Mutations in a minibinder against fructose-2,6-bisphosphatase

Target, fructose-2,6-bisphosphatase from Pseudomonadota (possibly one domain of it): MPAFTIWRHPKPRGAQGRCIGGRTDLPVDARKAKRLAHRIRAHARRHRLPREVVTSPLQRAAAVGRWLKRWGFHWHTDTALAEMDFGAWDGRAWADIPPAAFERWMADFNGFGFDGGESLQALMARAAAWQPPCALAVGHGGWITARRWCLERKGQAPSPDAWPAAPAYGRPTSSAPSAA

Starting minibinder, 66 residues: KSQKDMNLIEAFKLFMFYLEKWIALKKDGSKKAKKEAKKTLKKLDAAGDNFLSQAMDDTNEWENDF

A model of the two together, with the target as the first chain:
């Protein structure tokens, strides 16, 4: 698999207290997107990487790609990088979702479907199948965590006890460890 | 134990505690319950964001500038 680095997008506006997934297309502060774009450009220069970037089409990721394009990067979007689709939960306040629904999610962590969304199993499948078209990507916390699980825990079903924390906003994750 | 030390299951339990408390206060509907419901909603939103954030994690304050 070709090596690549993926950054989690900046924190979007209006996310507090709400479920934010693949159906919710919140904007980010343009200055935060620009700041992350600067870090990606510096990373590309430092590692002598081509000036190419792929992002999720969702605004919170795409805004970073748009800044990079202004500075001479070739920028694509790829729907395969979109965040988990939380179905009917997407965009809802936590307070508006029945407690029993959360209990069903934790009881069937891998298979729970979010009332017309995708399961974690489905997210993991599309994340694992994705082939990087270039060395630099911008995406989402759920997607990045799901891909890391697939690569590092090959064949293991995820559980809440073992599920790793997503990277912080604006943090890079490399797809392969550096060679020793 | 702080929220930063919680695993996903512990974060889930705290979130469920505040969600069920808030629902009970909303059903009560008294003046006192409405006042307490507002306080509880703030804690519920924070616990919910922390619970989901255990899957998408928000590590420290200076990285929160993104």
């Amino acid at each position: 698999m070709p090596a690549f680095t993926i950054w989690r997008h900046p924190k979007p506006r209006g996310a507090q207290g709400r479920c934010i997934g693949g159906r919710t297309d919140l904007p980010v502060d343009a200055r935060k997107a620009k700041r992350l774009a600067h870090r990606i450009r510096a990373h590309a220069r430092r590692h002598r990487l081509p000036r190419e970037v792929v992002t999720s089409p969702l605004q919170r990721a795409a805004a970073v790609g748009r800044w990079l394009k202004r500075w001479g990067f070739h920028w694509h979007t790829d729907t395969a990088l979109a965040e988990m689709d939380f179905g009917a939960w997407d965009g809802r306040a936590w307070a508006d979702i029945p407690p029993a629904a959360f209990e069903r999610w934790m009881a069937d962590f891998n298979g729970f479907g979010f009332d017309g969304g995708e399961s974690l199993q489905a997210l993991m499948a599309r994340a694992a199948a994705w082939q990087p078209p270039c060395a630099l990507a911008v995406g989402h916390g759920g997607w990045i965590t799901a891909r890391r699980w697939c690569l590092e825990r090959k064949g293991q079903a995820p559980s809440p006890d073992a599920w790793p924390a997503a990277p912080a906003y604006g943090r890079p994750t490399s797809s392969a460890p550096s060679a020793a | 134990k702080s929220q930063k030390d919680m695993n996903l299951i512990e974060a889930f339990k705290l979130f469920m505690f505040y969600l069920e408390k808030w629902i009970a206060l909303k059903k009560d509907g008294s003046k006192k319950a409405k006042k307490e419901a507002k306080k509880t909603l703030k804690k519920l939103d924070a616990a919910g964001d922390n619970f989901l954030s255990q899957a998408m994690d928000d590590t420290n304050e200076w990285e929160n500038d993104f």

The target site includes a hydrophobic helical surface around Trp94, Phe102, Trp105 and Met106, loops carrying Gly17, Trp163 and Tyr169, and charged residues such as Arg8 and Glu103. All structures and outcomes here are computed predictions, not assay results. Each design is made from the running best and compared with it.

Q: What does glutamate in place of Leu52, in the binder's second helix, do?

A: It is predicted to impair binding. Neither this design nor the start can be placed reliably on the target, so contacts offer no explanation. Leu52 stays.

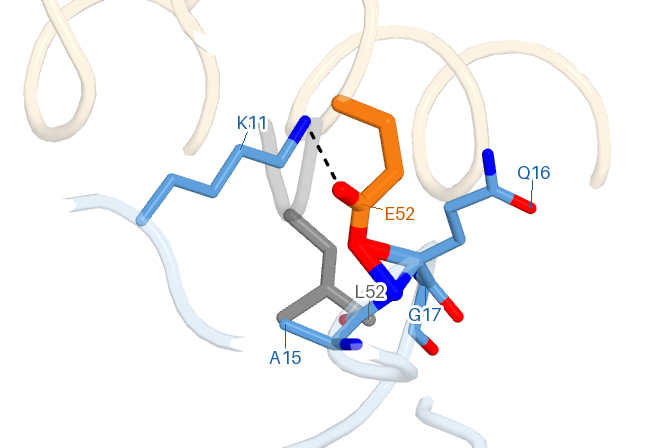
Glutamate (orange) in place of Leu52 (gray), with target Lys11, Ala15, Gln16 and Gly17 (blue) and the old binder overlaid on the new pose. Throughout, dashed lines are the polar contacts of just the one model drawn; the text follows the consensus of the predictions, so the two can differ.

Q: How does tryptophan in place of Phe51, in the same helix, fare?

A: It scores below the start. The binding geometry is again too uncertain to show why, and Phe51 stays.

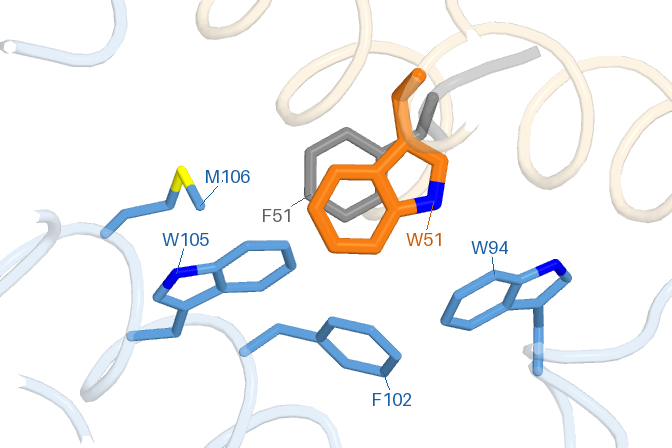
Tryptophan in place of Phe51, with target Trp94, Phe102, Trp105 and Met106.

Q: What about histidine in place of Leu19, in the first helix?

A: It is expected to enhance affinity greatly and becomes the running best. The binder now adopts a defined pose, with His19 hydrogen-bonding to the backbone of target Trp94 and Ile97 and resting against Ala95, Pro99 and Phe102. Its ring nitrogens offer bonds that leucine cannot, which probably anchor the helix.

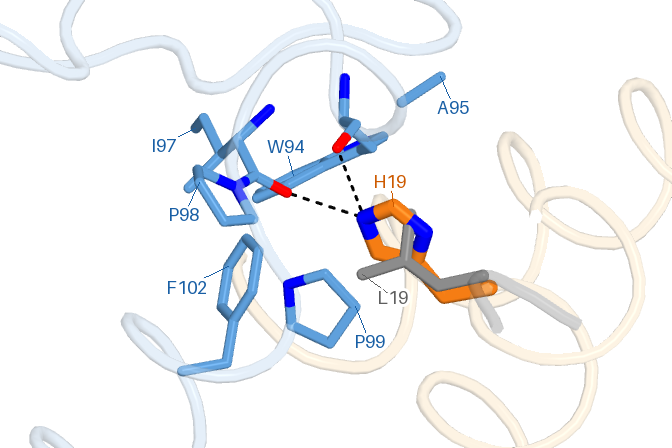
Histidine in place of Leu19, with target Trp94, Ile97, Pro99 and Phe102.

Q: What follows from isoleucine in place of Leu41 plus valine in place of Asp49, both in the second helix?

A: The design is expected to be a much weaker binder and is dropped. Either residue at 41 only grazes target Ala95. Asp49 hydrogen-bonds to target Trp94 and the Gly17 backbone, whereas valine merely brushes Gln16, and the pose shifts. The lost bonds are a likely cause, though this design does not separate the mutations.

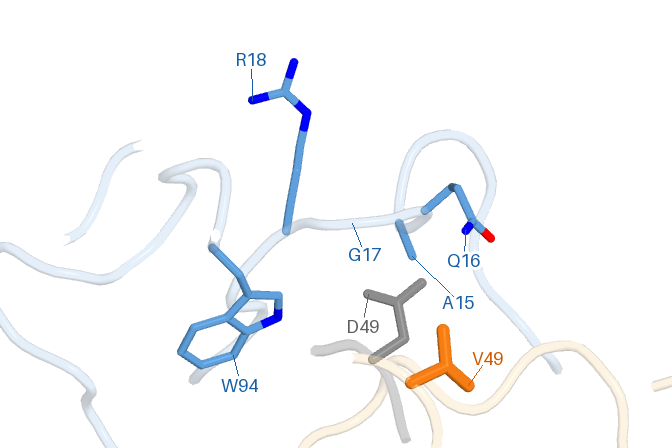
Valine in place of Asp49, with target Gln16, Gly17 and Trp94.

Q: How does lysine in place of Gln54, late in the second helix, compare?

A: It is predicted to be neutral, leaving the running best unchanged. Glutamine lies against target Ala166, while lysine skims Trp163, Pro164 and Ala165. Binder Ala55 and Met56 gain contacts as Leu52 leaves target Trp105, and these changes may cancel.

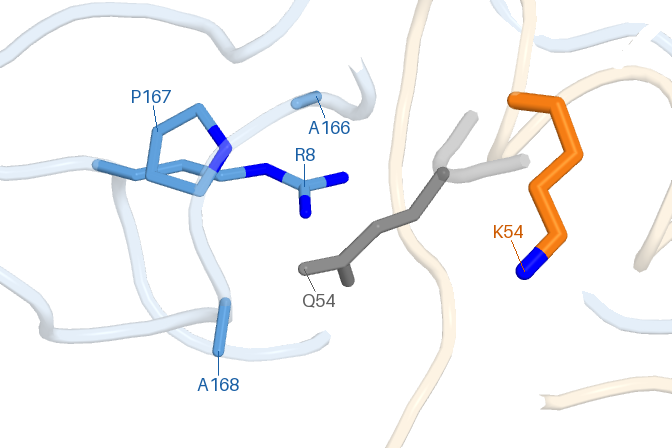
Lysine in place of Gln54, with target Arg8, Ala166, Pro167 and Ala168.

Q: What does glutamate in place of Asp57, in the loop after that helix, do?

A: It scores about level with the running best and is not kept. Aspartate scarcely reaches target Ala168, and glutamate scarcely reaches Lys11 and Tyr169, so neither acid seems to contribute much in these poses.

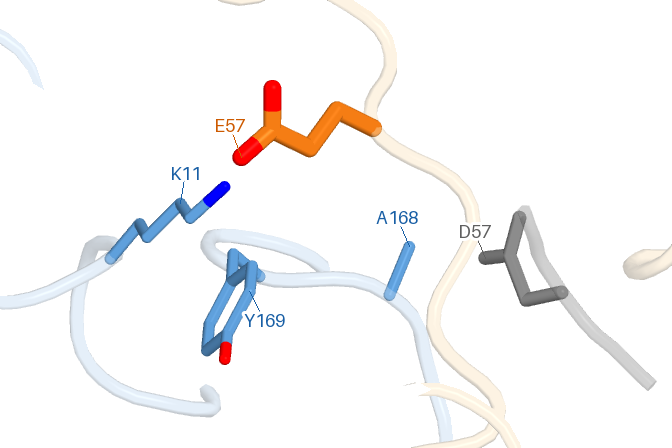
Glutamate in place of Asp57, old binder overlaid on the new pose, with target Lys11, Ala168 and Tyr169.

Q: And tyrosine in place of Phe12, in the first helix?

A: Predicted affinity is essentially unchanged, so Phe12 stays. Both rings cover target Phe102 and Met106, although tyrosine gives up contact with Glu103. The hydroxyl appears to add nothing to the shared aromatic packing.

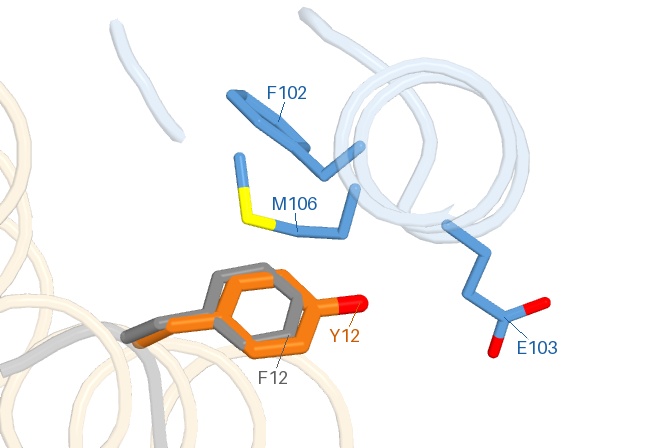
Tyrosine in place of Phe12, with target Phe102, Glu103 and Met106.

Q: What happens with methionine in place of His19 and, in the loop, aspartate in place of Glu61?

A: The pair is predicted to be deleterious and is discarded. Methionine retains packing with target Ala95, Pro99 and Phe102 but loses histidine's backbone hydrogen bonds. Asp61 meets target Lys11, where Glu61 had no lasting partner. The missing bonds plausibly explain the decline, but neither mutation is tested alone.

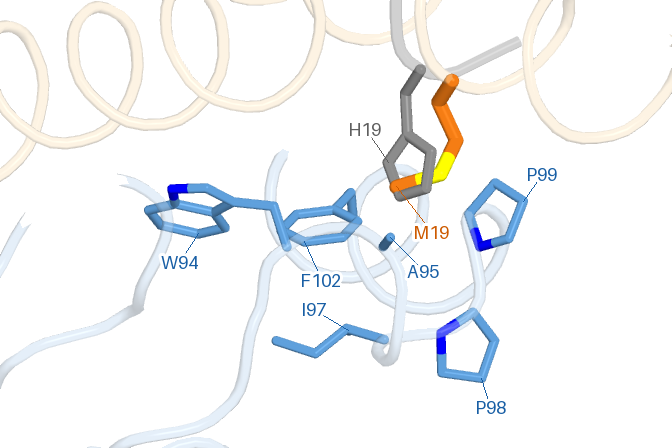
Methionine in place of His19, with target Trp94, Ile97, Pro99 and Phe102.

Q: How does glycine in place of Asp58, in the loop, fare?

A: It is predicted to improve binding and is carried forward. Asp58 has no consistent contact, whereas the glycine backbone hydrogen-bonds to target Arg8 and Tyr169. Binder Ser53 and Ala55 also gain hydrogen bonds, to target Ala166 and Trp163 respectively. Glycine's wider range of backbone angles may let this stretch settle closer.

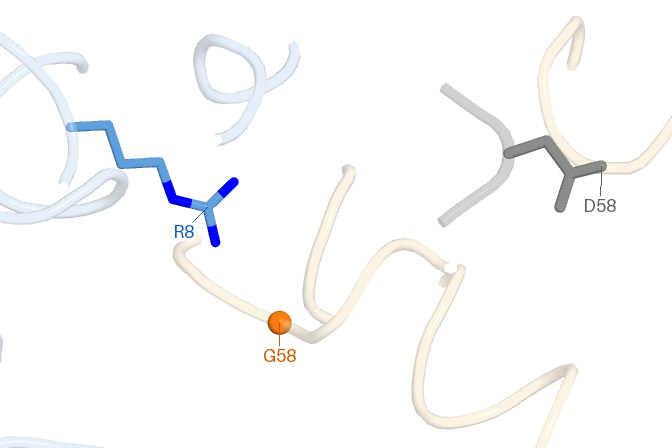
Glycine in place of Asp58, old binder overlaid on the new pose, with target Arg8.

Q: What does leucine in place of Asp49 do?

A: It is expected to reduce affinity sharply, so Asp49 stays. Leucine only grazes target Trp94 and cannot hydrogen-bond to it or to Gly17. Binder Leu52 also loses target Cys19 and Phe86. Like the valine design, this single mutation suggests that the position needs polar bonds more than hydrophobic bulk.

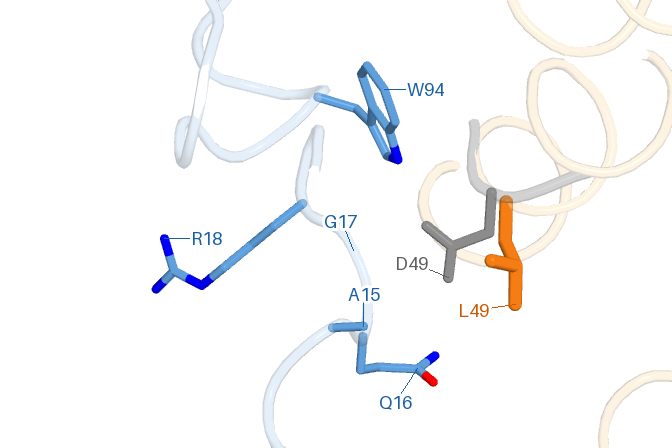
Leucine in place of Asp49, with target Gln16, Gly17 and Trp94.

Q: What about arginine in place of Glu20, in the first helix, with proline in place of Asn60, in the loop?

A: The design scores above the running best and replaces it. Both residues at 20 touch target Pro99, but arginine turns a likely repulsion from target Glu103 into a salt bridge. Proline makes less contact with target Tyr169 than asparagine does, though it may stiffen the loop. The charge reversal is an appealing explanation, but the gain belongs to the pair.

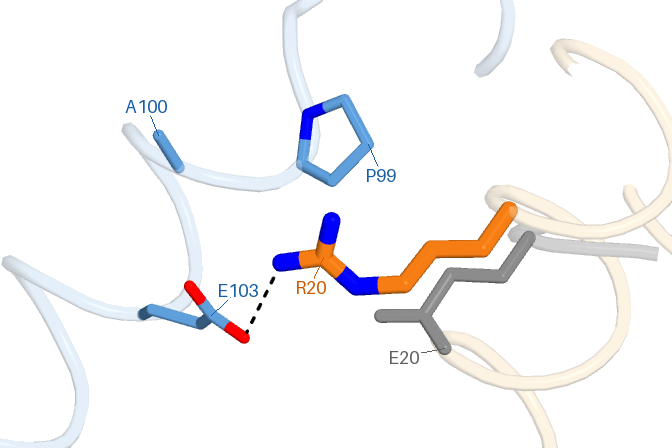
Arginine in place of Glu20, with target Pro99, Ala100 and Glu103.

Q: How does tryptophan in place of Leu8, in the first helix, compare?

A: It is predicted to impair binding, and Leu8 remains. Leucine nestles against target Phe109, Pro160 and Trp163. Tryptophan trades Trp163 for Met106, and binder Phe12 loses target Glu103. The larger ring may fit this patch less well.

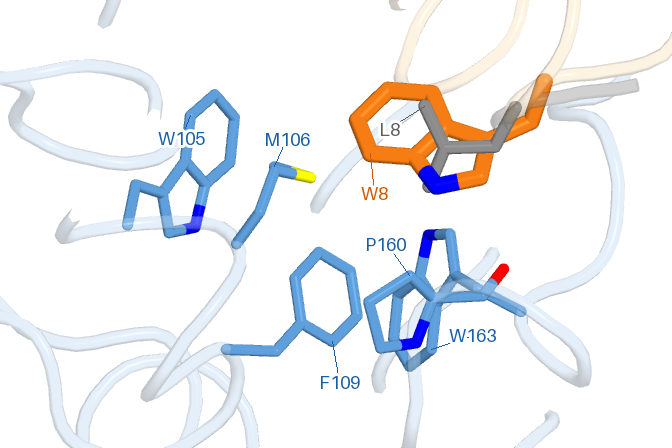
Tryptophan in place of Leu8, with target Met106, Phe109, Pro160 and Trp163.

Q: What follows from glycine in place of Leu44, in the second helix?

A: The design is expected to be a weaker binder and is set aside. Leucine's packing against target Trp94 and Ala95 disappears, as does the bond from binder His19 to the target's Trp94 backbone. Leu44 may support that anchor, and glycine also tends to destabilize helices.

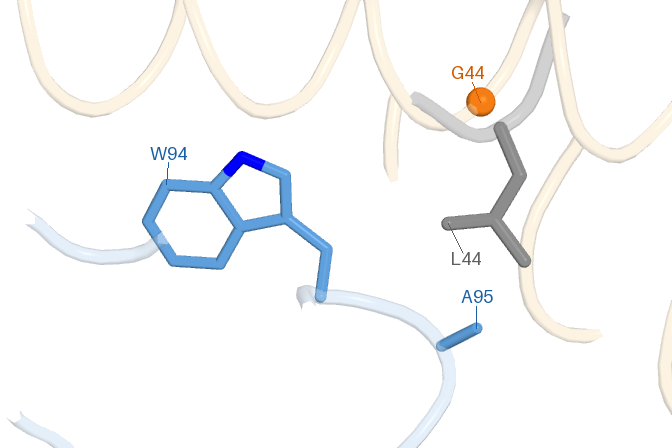
Glycine in place of Leu44, with target Trp94 and Ala95.

Q: What does lysine in place of Gln54 do now that the binder carries Arg20, Gly58 and Pro60?

A: Here it is predicted to be beneficial and joins the running best. Both side chains only skim target Trp163 and Pro164, so direct contacts do not explain the gain. Elsewhere, binder Asp45 meets target Trp94, Met56 meets target Leu123, and Asp57 bonds to the target's Gly141 backbone. Given the earlier neutral result, the effect seems indirect and dependent on the surrounding sequence.

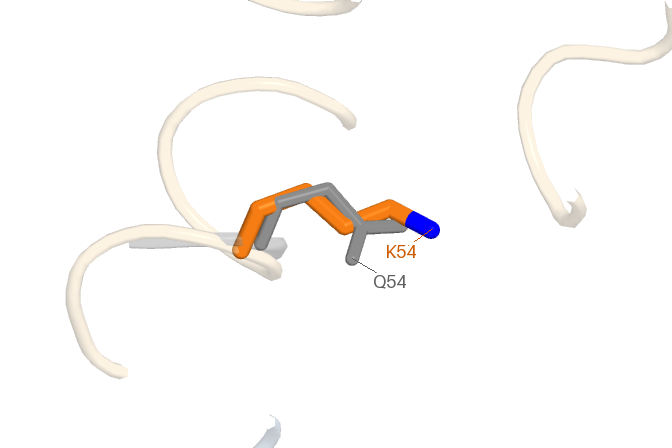
Lysine in place of Gln54, with no target residue near enough to draw.

Q: How does serine in place of Phe51 fare?

A: It scores below the running best and is not adopted. Phenylalanine sits against target Phe102, Trp105 and Met106, while small, polar serine holds none of them. Since tryptophan also scores lower in the starting binder, this patch may prefer a ring of phenylalanine's size.

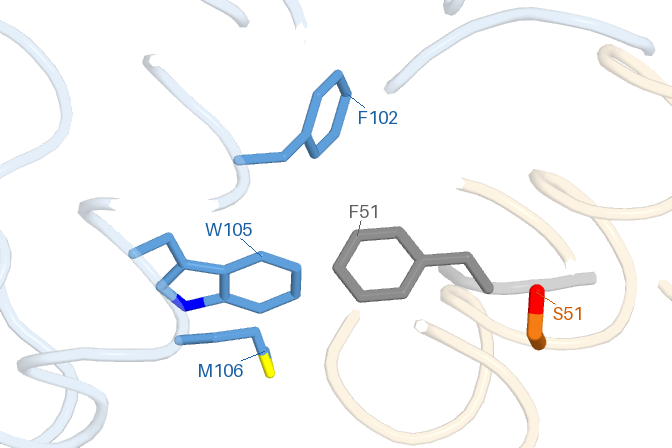
Serine in place of Phe51, with target Phe102, Trp105 and Met106.

Q: What does phenylalanine in place of Glu63, in the loop, do?

A: It is expected to reduce affinity, so Glu63 stays. Glutamate forms a salt bridge with target Arg8 and leans on Tyr169, whereas phenylalanine finds no stable partner. Binder Thr59, Asp65 and Phe66 lose contacts too, suggesting that the bridge helps hold the tail down.

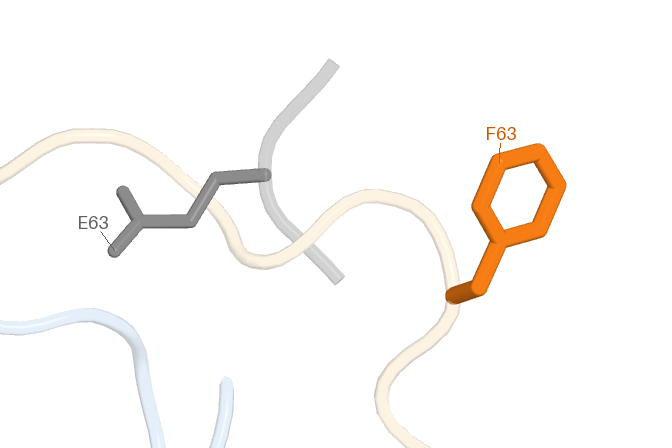
Phenylalanine in place of Glu63, old binder overlaid on the new pose, with no target residue near enough to draw.

The overall best carries His19, Arg20, Lys54, Gly58 and Pro60, and is expected to be a much stronger binder than the start: KSQKDMNLIEAFKLFMFYHRKWIALKKDGSKKAKKEAKKTLKKLDAAGDNFLSKAMDGTPEWENDF

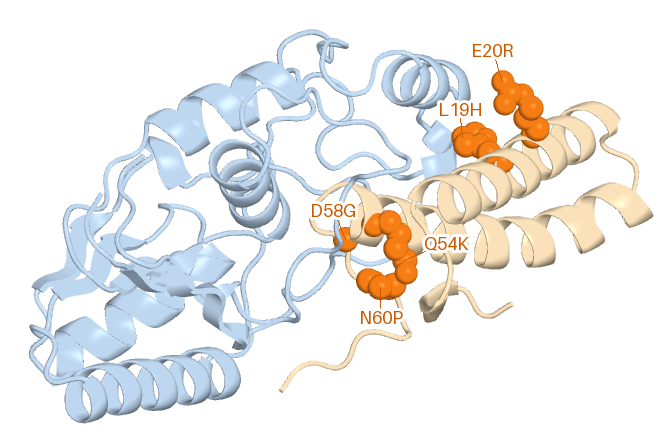
The final complex, with the target pale blue, the binder pale orange and side chains that differ from the start as orange spheres.

Against this target, the predictions favor a binder with polar anchors near target Trp94: histidine at 19 and aspartate at 49. Around them, they favor fitted hydrophobic side chains, with leucine at 8 and 44, phenylalanine at 51 and an aromatic ring at 12. Binder Leu52 and Met56 add modelled packing near target Phe86.

In the loop, the predictions favor glycine at 58 and an acid at 63, both engaging target Arg8 and Tyr169. Arginine at 20, facing target Glu103, is favored together with proline at 60, and lysine at 54 only in the later sequence. They argue against hydrophobic replacements for the polar anchors or Glu63, extra bulk at 8, and very small side chains at 44 or 51.